# Minibinder design against a Nitrosomonas phage virion morphogenesis protein

The target is a phage virion morphogenesis (putative tail completion) protein from Nitrosomonas.

Target sequence: MRIRLEVDDRQLQDALSRLMALGSNPARMLGAIAFYGENATRRRFQEQAGPDRQPWQPSLRARLHGGKTLVQDRHLLDSIVSRADSAAAEWGSNKIYAAIHQFGGEIRPRSAQSLFFRLADGSARRVKKVVIPARPYLGIDTDDRENILDIINQHIERTIK

Starting binder sequence: MLFLRVEPEIVQDDDDDDKYLLVVDLLEYSDDGVKKLLTYEYDLNKKTGKPTYVKSEDIIIKQ

The predicted pose of the binder on its target:
């Protein structure tokens, strides 16, 4: 016999409606998360350090002439964007080279030709590959976790009132 | 390309039909595919609607 379910369903439906309202219009929350993520990412270029303030290895240019690693080129920094809608927030870069700077890797010529470049001491070198160290700029560190949780909690408080 | 993405969802708990969760996924999108990096789960109080933190997976920090 299933008659008992109908009496309890009204209370459950009221609770479910409040729960669905929490998820029905998250666009403001997601906009705030996207904005935070973009700013946290740009801050890493300013600080020359990745998540949890892990310092980047300085570039040859930075050692020789001063300036900030990955900032003098401006292509990667300027490519950092964010977007948000009612379903998601995201931030990052659409550049082909975004991943190699985040994770590191090797650049090799497609032919047997060598790569040529100048070292920080002014000397020239001919090499068969370039090793790019990882310089993480995307990630969620301890501070990011706390700040994103604060944004989520603020949204929930605003929604429930 | 390389992006982080946050997706919220309200779901019913697999083990308890009366329990609802706010699930917030953190994802990594790249040319190689999609990875889930972190999930936050909040238990939603049926009377007040306030979430109570339940669990998270560890954050994978990219280097």
């Amino acid at each position: 016999m299933r008659i008992r379910l109908e009496v309890d369903d009204r209370q459950l439906q009221d609770a479910l409606s409040r729960l669905m309202a929490l998820g029905s219009n998250p666009a403001r929350m997601l906009g705030a998360i996207a904005f935070y993520g973009e700013n946290a990412t740009r801050r890493r270029f300013q600080e020359q350090a990745g998540p949890d303030r892990q310092p980047w290895q300085p570039s040859l240019r930075a050692r020789l002439h001063g300036g900030k690693t990955l900032v003098q080129d401006r292509h990667l920094l300027d490519s950092i964007v964010s977007r948000a809608d009612s379903a998601a927030a995201e931030w990052g870069s659409n550049k082909i080279y975004a991943a190699i700077h985040q994770f590191g890797g090797e650049i090799r010529p497609r032919s047997a030709q060598s790569l040529f470049f100048r070292l920080a001491d002014g000397s020239a070198r001919r090499v068969k590959k370039v090793v790019i160290p990882a310089r993480p700029y995307l990630g969620i560190d301890t501070d990011d976790r706390e700040n994103i949780l604060d944004i989520i909690n603020q949204h929930i408080e605003r929604t429930i009132k | 390309m390389l992006f982080l993405r946050v997706e919220p969802e309200i779901v019913q708990d697999d083990d308890d039909d009366d329990k609802y969760l706010l699930v917030v996924d953190l994802l990594e999108y790249s040319d190689d595919g999609v990875k889930k990096l972190l999930t936050y789960e909040y238990d939603l109080n049926k009377k007040t609607g306030k979430p109570t933190y339940v669990k998270s997976e560890d954050i994978i920090i990219k280097q």

All structures and effects on binding described here were computed, and none was measured in an experiment.

Variant 1 was L4F/L22R/E28A/Y40R. In the binder's first strand, L4 made a backbone hydrogen bond with target W91 and packed against W91, L138, G139 and I140. In the second strand, L22 touched target I156 and E28 grazed F103, while third-strand Y40 lay against target R145 and L149. The variant was predicted to bind far worse than the starting design, which remained the baseline. No reliable pose emerged, possibly because two arginines now faced largely hydrophobic helical surface.

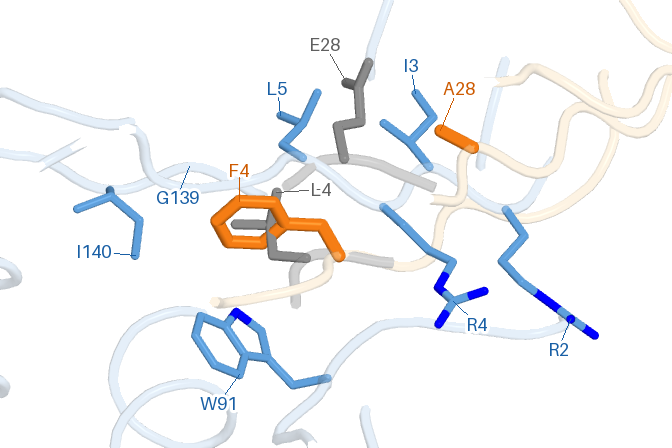
L4F and E28A with target residues including W91, G139 and I140, with old side chains in gray, new ones in orange and the target in blue. These views use one predicted model apiece and draw its polar contacts as dashes; the text counts only contacts that most of the models share.

Variant 2, L4I/D17P, changed the leucine beside target W91 and L138–I140, along with a loop aspartate that had no steady target contact. It was predicted to bind far better and became the baseline. I4 kept the leucine's contacts, and P17 stayed off the target. The pose shifted, bringing binder L2 against target Y137, F3 against E90 and E9 against R2. Branched isoleucine may suit the strand and proline may stiffen the loop, but their effects could not be separated.

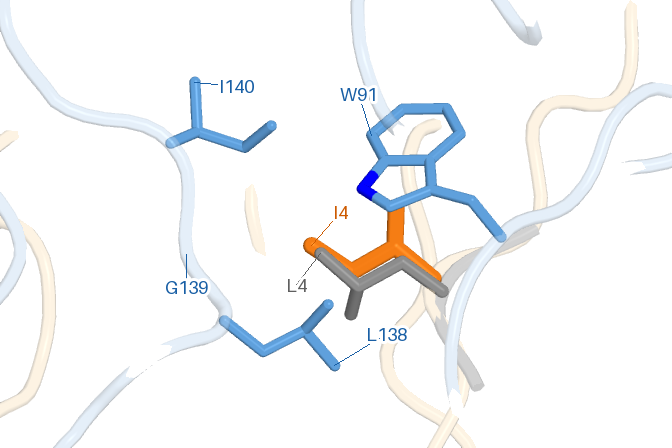
L4I beside target W91, L138, G139 and I140.

Variant 3 was I4M/I10T, both in the first strand. I4 sat against target W91 and L138–I140, while I10 packed on target M1 and L19 and formed a backbone hydrogen bond with R2. Predicted binding was worse, so the baseline stood. In a shifted pose, M4 packed only on W91 and L138, and T10 had no lasting contact. Threonine may be too small and polar to hold that end of the strand on the target.

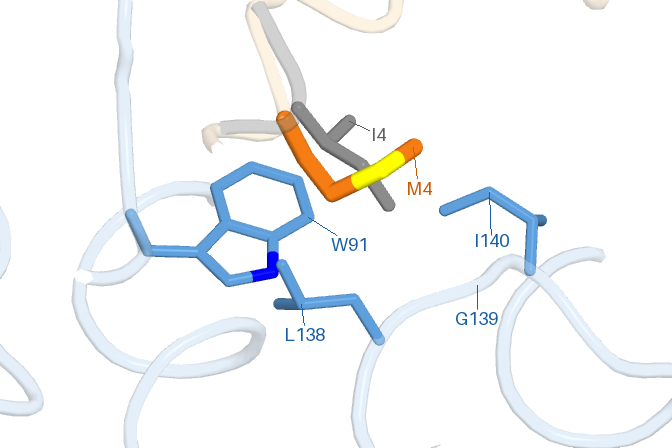
I4M beside target W91, L138, G139 and I140.

Variant 4 combined L2M/R5M/E7R/Y40S. In the first strand, L2 packed on target Q102, F103, Y137 and L138, R5 formed a salt bridge with E90, and E7 brushed R2, A87 and A88. Y40 covered target I148, L149 and I152 and hydrogen-bonded to the R145 backbone. This set was predicted to bind far worse and was dropped. The pose moved, with M2 exchanging Y137 for A98 and A99 and R7 resting on A88. M5 could form no salt bridge and S40 left the interface, two losses that probably outweighed the new contacts.

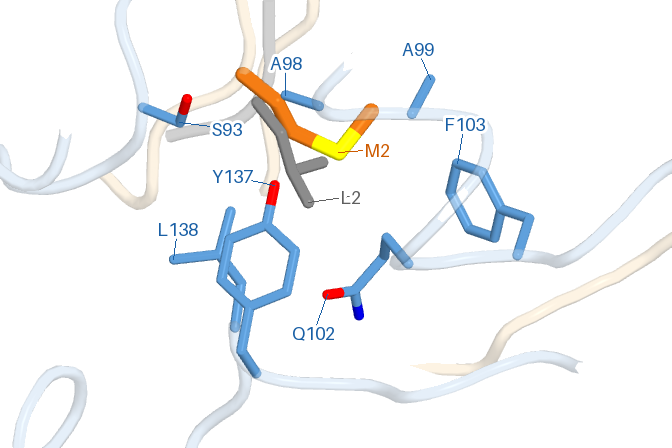
L2M among target S93, A98, A99, Q102, F103, Y137 and L138.

Variant 5 was R5Y/V6E/Y40T/K50N. R5 paired with target E90, and its neighbor V6 packed on I33 and W91 while bonding to the A89 backbone. Y40 covered target I148, L149 and I152, and loop residue K50 touched N153. Binding was predicted to be far worse, leaving the baseline unchanged. The binder could not be placed with confidence. Likely causes included the charge introduced beside I33 and W91 and the removal of both the salt bridge and the ring at position 40.

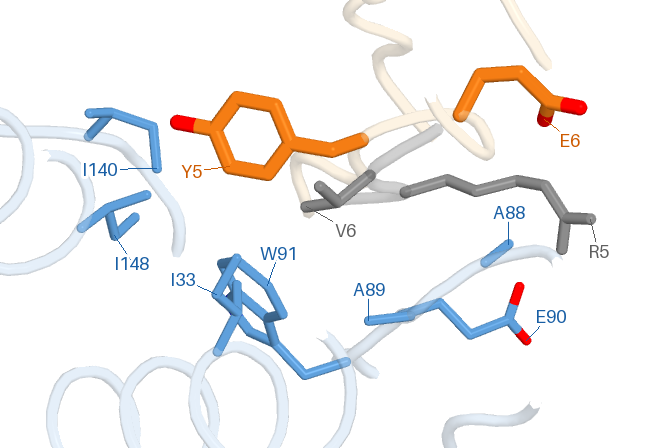
V6E and R5Y, overlaid on the baseline pose, near target I33, A89, E90 and W91.

Variant 6 was I4D/Y53E. I4 occupied the site at target W91 and L138–I140, and fourth-strand Y53 packed on target R145 and L149 and hydrogen-bonded to R145 and E146. The pair was predicted to bind worse and was not kept. D4 found new hydrogen bonds to W91 and the G139 backbone but no longer packed on I140, and E53 lost steady contact. The added bonds probably could not repay the lost packing and the cost of stripping water from an aspartate.

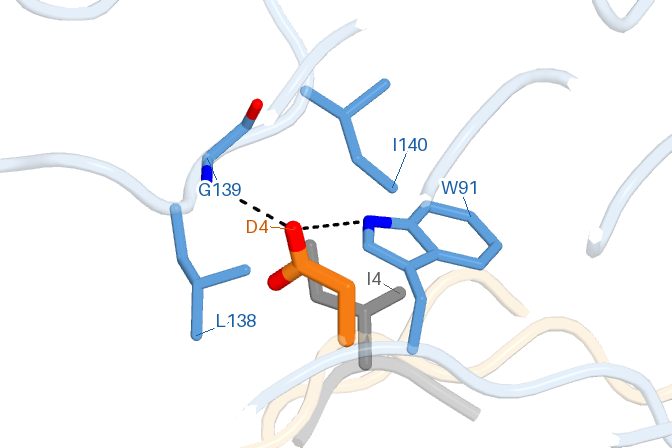
I4D beside target W91, L138, G139 and I140.

Variant 7, L2Y/F3W/I4L/V11I, altered only the first strand. L2 lay against target Q102, F103, Y137 and L138, F3 along E90–N94, and I4 against W91 and L138–I140, while V11 just reached R4. The prediction was for far worse binding, and the baseline was retained. W3 added packing on target V81 and R83 and hydrogen bonds to S93 and N94, and L4 kept the same partners. Y2 lost Y137, I11 had no steady contact, and binder E9 lost its salt bridge to target R2. The larger rings may have strained the fit, though the contacts did not clearly explain so large a drop.

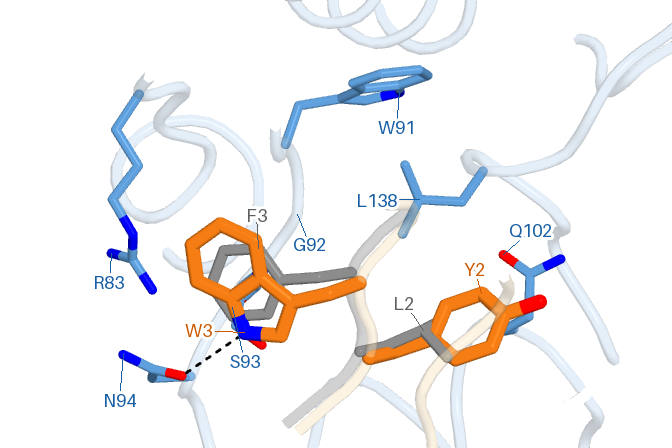
F3W and L2Y near target R83, W91, S93, N94, Q102 and L138.

Variant 8 was I4F/E28L/Y40F/P51I. I4 packed by target W91, E28 grazed F103, Y40 bonded to the R145 backbone, and loop residue P51 rested on I152, N153 and I156. It was predicted to bind far worse and was set aside. F4 and L28 kept their predecessors' contacts. F40 still covered I148, L149 and I152 but lacked the hydroxyl for the hydrogen bond, and I51 came away from the target. Together these losses may have loosened the hold on that target helix.

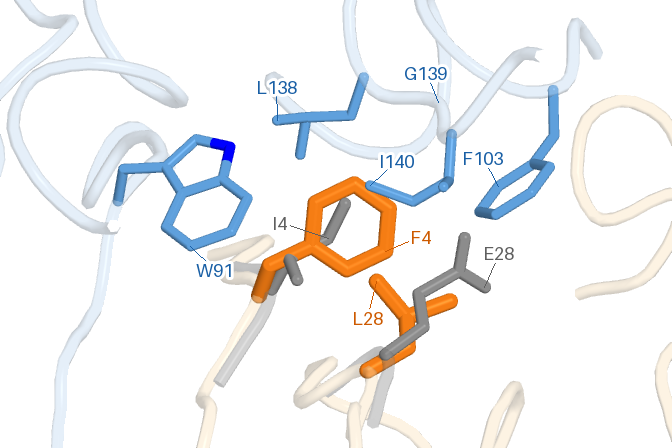
I4F and E28L with target W91, F103 and L138–I140.

Variant 9 was I4L/E28L/G49A/K50T. I4 and E28 sat by target W91 and F103, respectively, and in the loop G49 skimmed target N153 while K50 packed against it. The variant was predicted to bind worse, so nothing was carried forward. L4 and L28 kept the same partners, A49 reached L149 and T50 lost contact. Binder L2 also lost target Y137, and E9 lost R2. Undoing L4I or reshaping the loop could each have contributed.

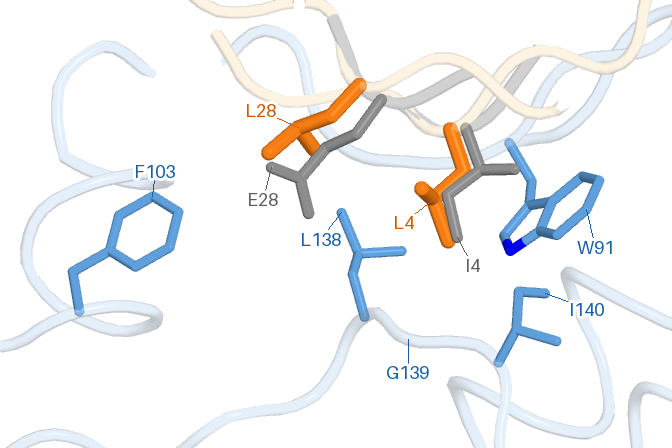
I4L and E28L with target W91, F103 and L138–I140.

Variant 10 was V6A/D18K/Y20F/L38V. V6 packed on target I33 and W91, and loop residue D18 had no steady contact. Second-strand Y20 touched target L5 and L12, and third-strand L38 touched R145. Predicted to bind better, this variant became the baseline with all four mutations. A6 kept only the backbone bond to A89 and K18 stayed off the target, while F20 moved to L19 and V38 added I140. Binder Y42 gained target K161 and K55 gained R145, although the E9 salt bridge and the Y53 hydrogen bond to R145 disappeared. Better hydrophobic seating of F20 and V38 may have helped, but no mutation was tested alone.

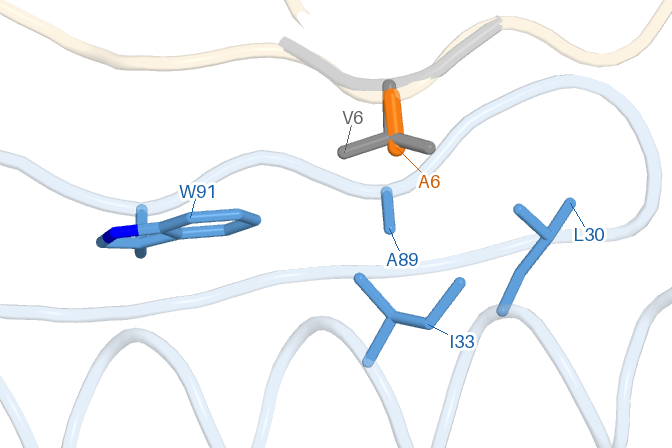
V6A near target L30, I33, A89 and W91.

Variant 11 was I4M/R5K/E7A/L44Q. I4 packed by target W91, R5 paired with E90, E7 brushed A87 and A88, and loop residue L44 lay on L19 and L22. Far worse binding was predicted, and variant 10 remained the baseline. In a shifted pose, M4 kept all of the isoleucine's contacts and A7 touched A88. K5 made no salt bridge despite its charge, and Q44 left the two leucines for target E6. The result suggested that arginine's reach, the hydrophobic contact at position 44, or both mattered.

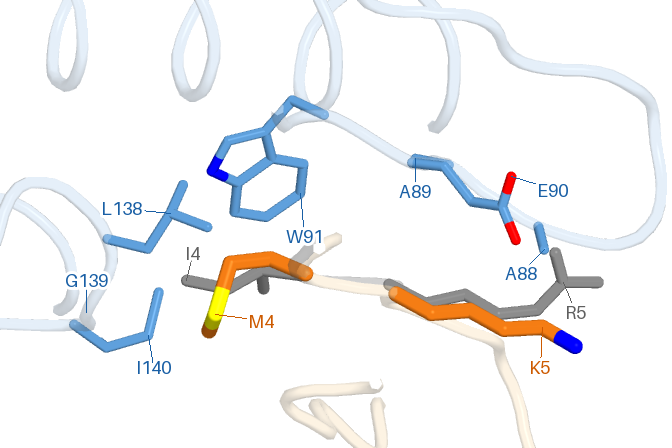
I4M and R5K with target A88–W91 and L138–I140.

Variant 12, T48N/G49P, changed adjacent loop residues. T48 lightly touched target K161, and the G49 backbone hydrogen-bonded to it. The pair was predicted to bind worse and was discarded. N48 made no steady contact, P49 packed on I156 instead of bonding to K161, and binder Y42 lost K161 too. Proline restricts the backbone far more than glycine does, which may have turned the loop away from the target's C-terminus.

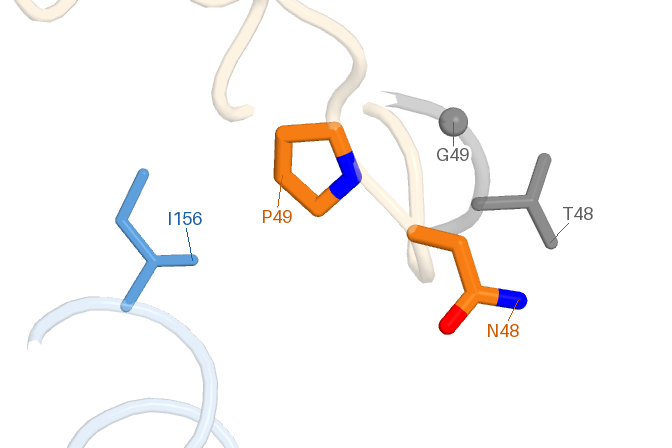
G49P and T48N near target I156, with the baseline binder overlaid on the variant's pose.

Variant 13 was L2F/E28R/K50T/Y53H. L2 nestled among target A98, Q102, F103, Y137 and L138, and E28 grazed F103. K50 touched target L149 and N153, while Y53 packed on R145 and L149 and bonded to E146. These mutations were predicted to make binding far worse and were not adopted. With no dependable pose, the cause was uncertain. Phenylalanine may have crowded the site at position 2, and shorter residues at 50 and 53 may have uncovered L149.

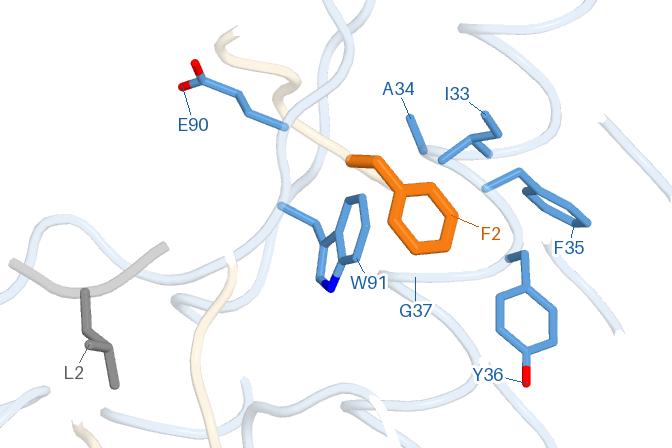
L2F, overlaid on the baseline pose, with target I33–G37, E90 and W91.

Variant 14 was I4E/R5H/I10N/F20K. I4 packed on target W91 and L138–I140, R5 paired with E90, I10 touched L19 and L22, and F20 shared L19. The baseline held, as the variant was predicted to bind far worse. The model settled on no clear pose. Three hydrophobic contact residues had become polar or charged and the arginine was gone, which plausibly weakened several anchors at once.

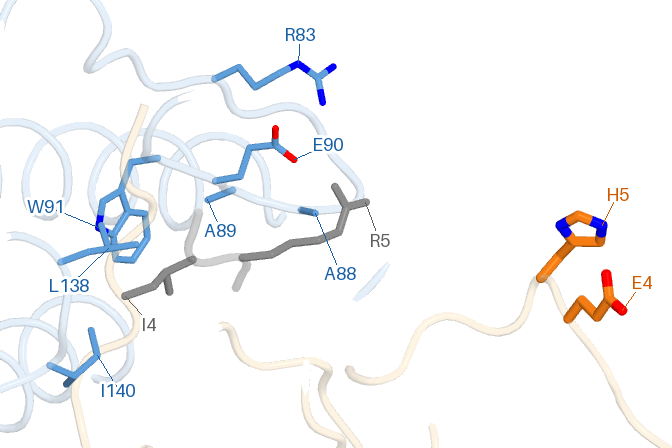
I4E and R5H, overlaid on the baseline pose, near target R83, E90, W91, L138 and I140.

Variant 15 was I4R/E28L/V38I/L44Q. I4 sat by target W91, E28 at the edge of F103, V38 on I140 and R145, and L44 on L19 and L22. It was predicted to bind far worse and did not replace the baseline. No trustworthy complex was obtained. A long, charged residue at position 4 and a polar one at 44 probably suited their hydrophobic surroundings poorly.

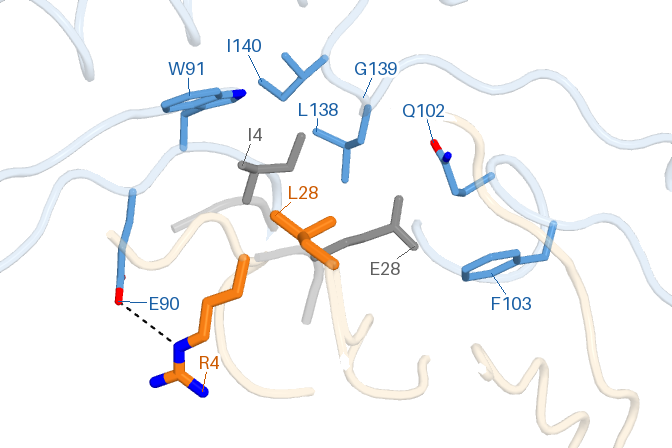
I4R and E28L with target E90, W91, Q102, F103 and L138–I140.

Variant 16 was M1V/F3E/R5M/L37K. The binder's N-terminal M1 touched target N94 and bonded to the K95 backbone, F3 lay across E90–G92, R5 paired with E90, and third-strand L37 just reached I140. Binding was predicted to be far worse, and the baseline stayed. The pose was unresolved. Placing a glutamate near target E90 while removing that residue's arginine partner may have turned attraction into repulsion.

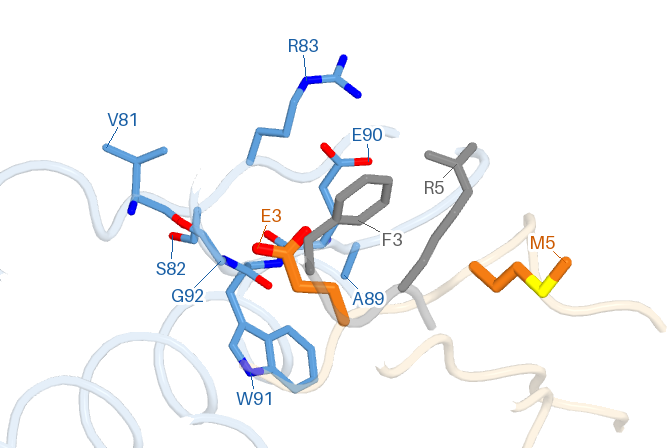
F3E and R5M, overlaid on the baseline pose, near target V81, R83, E90, W91 and G92.

The best design overall was variant 10, which carried L4I/V6A/D17P/D18K/Y20F/L38V relative to the start. It was predicted to bind far better than the starting design, with a confidently modelled interface.

Final binder sequence: MLFIRAEPEIVQDDDDPKKFLLVVDLLEYSDDGVKKLVTYEYDLNKKTGKPTYVKSEDIIIKQ

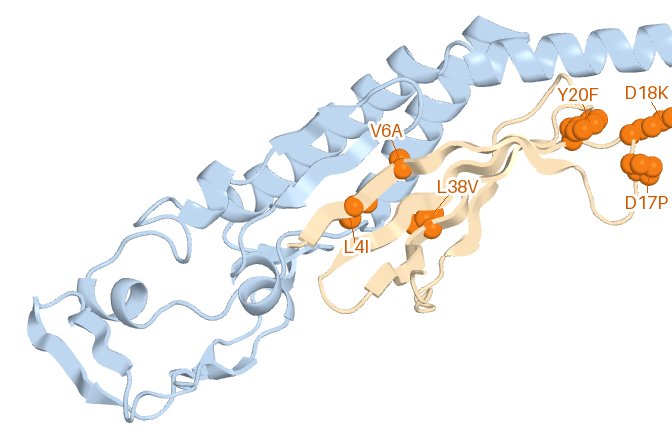
The final complex, with the target in pale blue, the binder in pale orange and side chains that differ from the start as orange spheres.

The predictions favored a binder whose N-terminal stretch paired with the target backbone, through binder positions 1, 2, 4 and 6 and target K95, S93, W91 and A89. The preferred side chains were leucine at 2 against target F103, Y137 and L138, phenylalanine at 3 across E90–G92, isoleucine at 4 between W91 and L138–I140, and arginine at 5 for the salt bridge to E90. Alanine sufficed at 6.

Elsewhere, the predictions favored hydrophobic cover for the target's helices. Binder I10, F20 and L44 covered the patch at target L19 and L22, while binder L22, V24, Y42 and P51 lay along target I152–I156. Binder L26 and V38 met target I140. Tyrosines at 40 and 53 combined packing on target L149 with hydrogen bonds to the R145 backbone and to E146, and glycine at 49 let the loop bond to K161.

Because every variant carried several mutations, preferences at single positions remained inferences. On that footing, the predictions argued against charged or polar residues at the hydrophobic contacts, especially binder positions 4, 10 and 44, against larger rings at 2–4, against proline at 49, and against giving up R5, Y40 or Y53.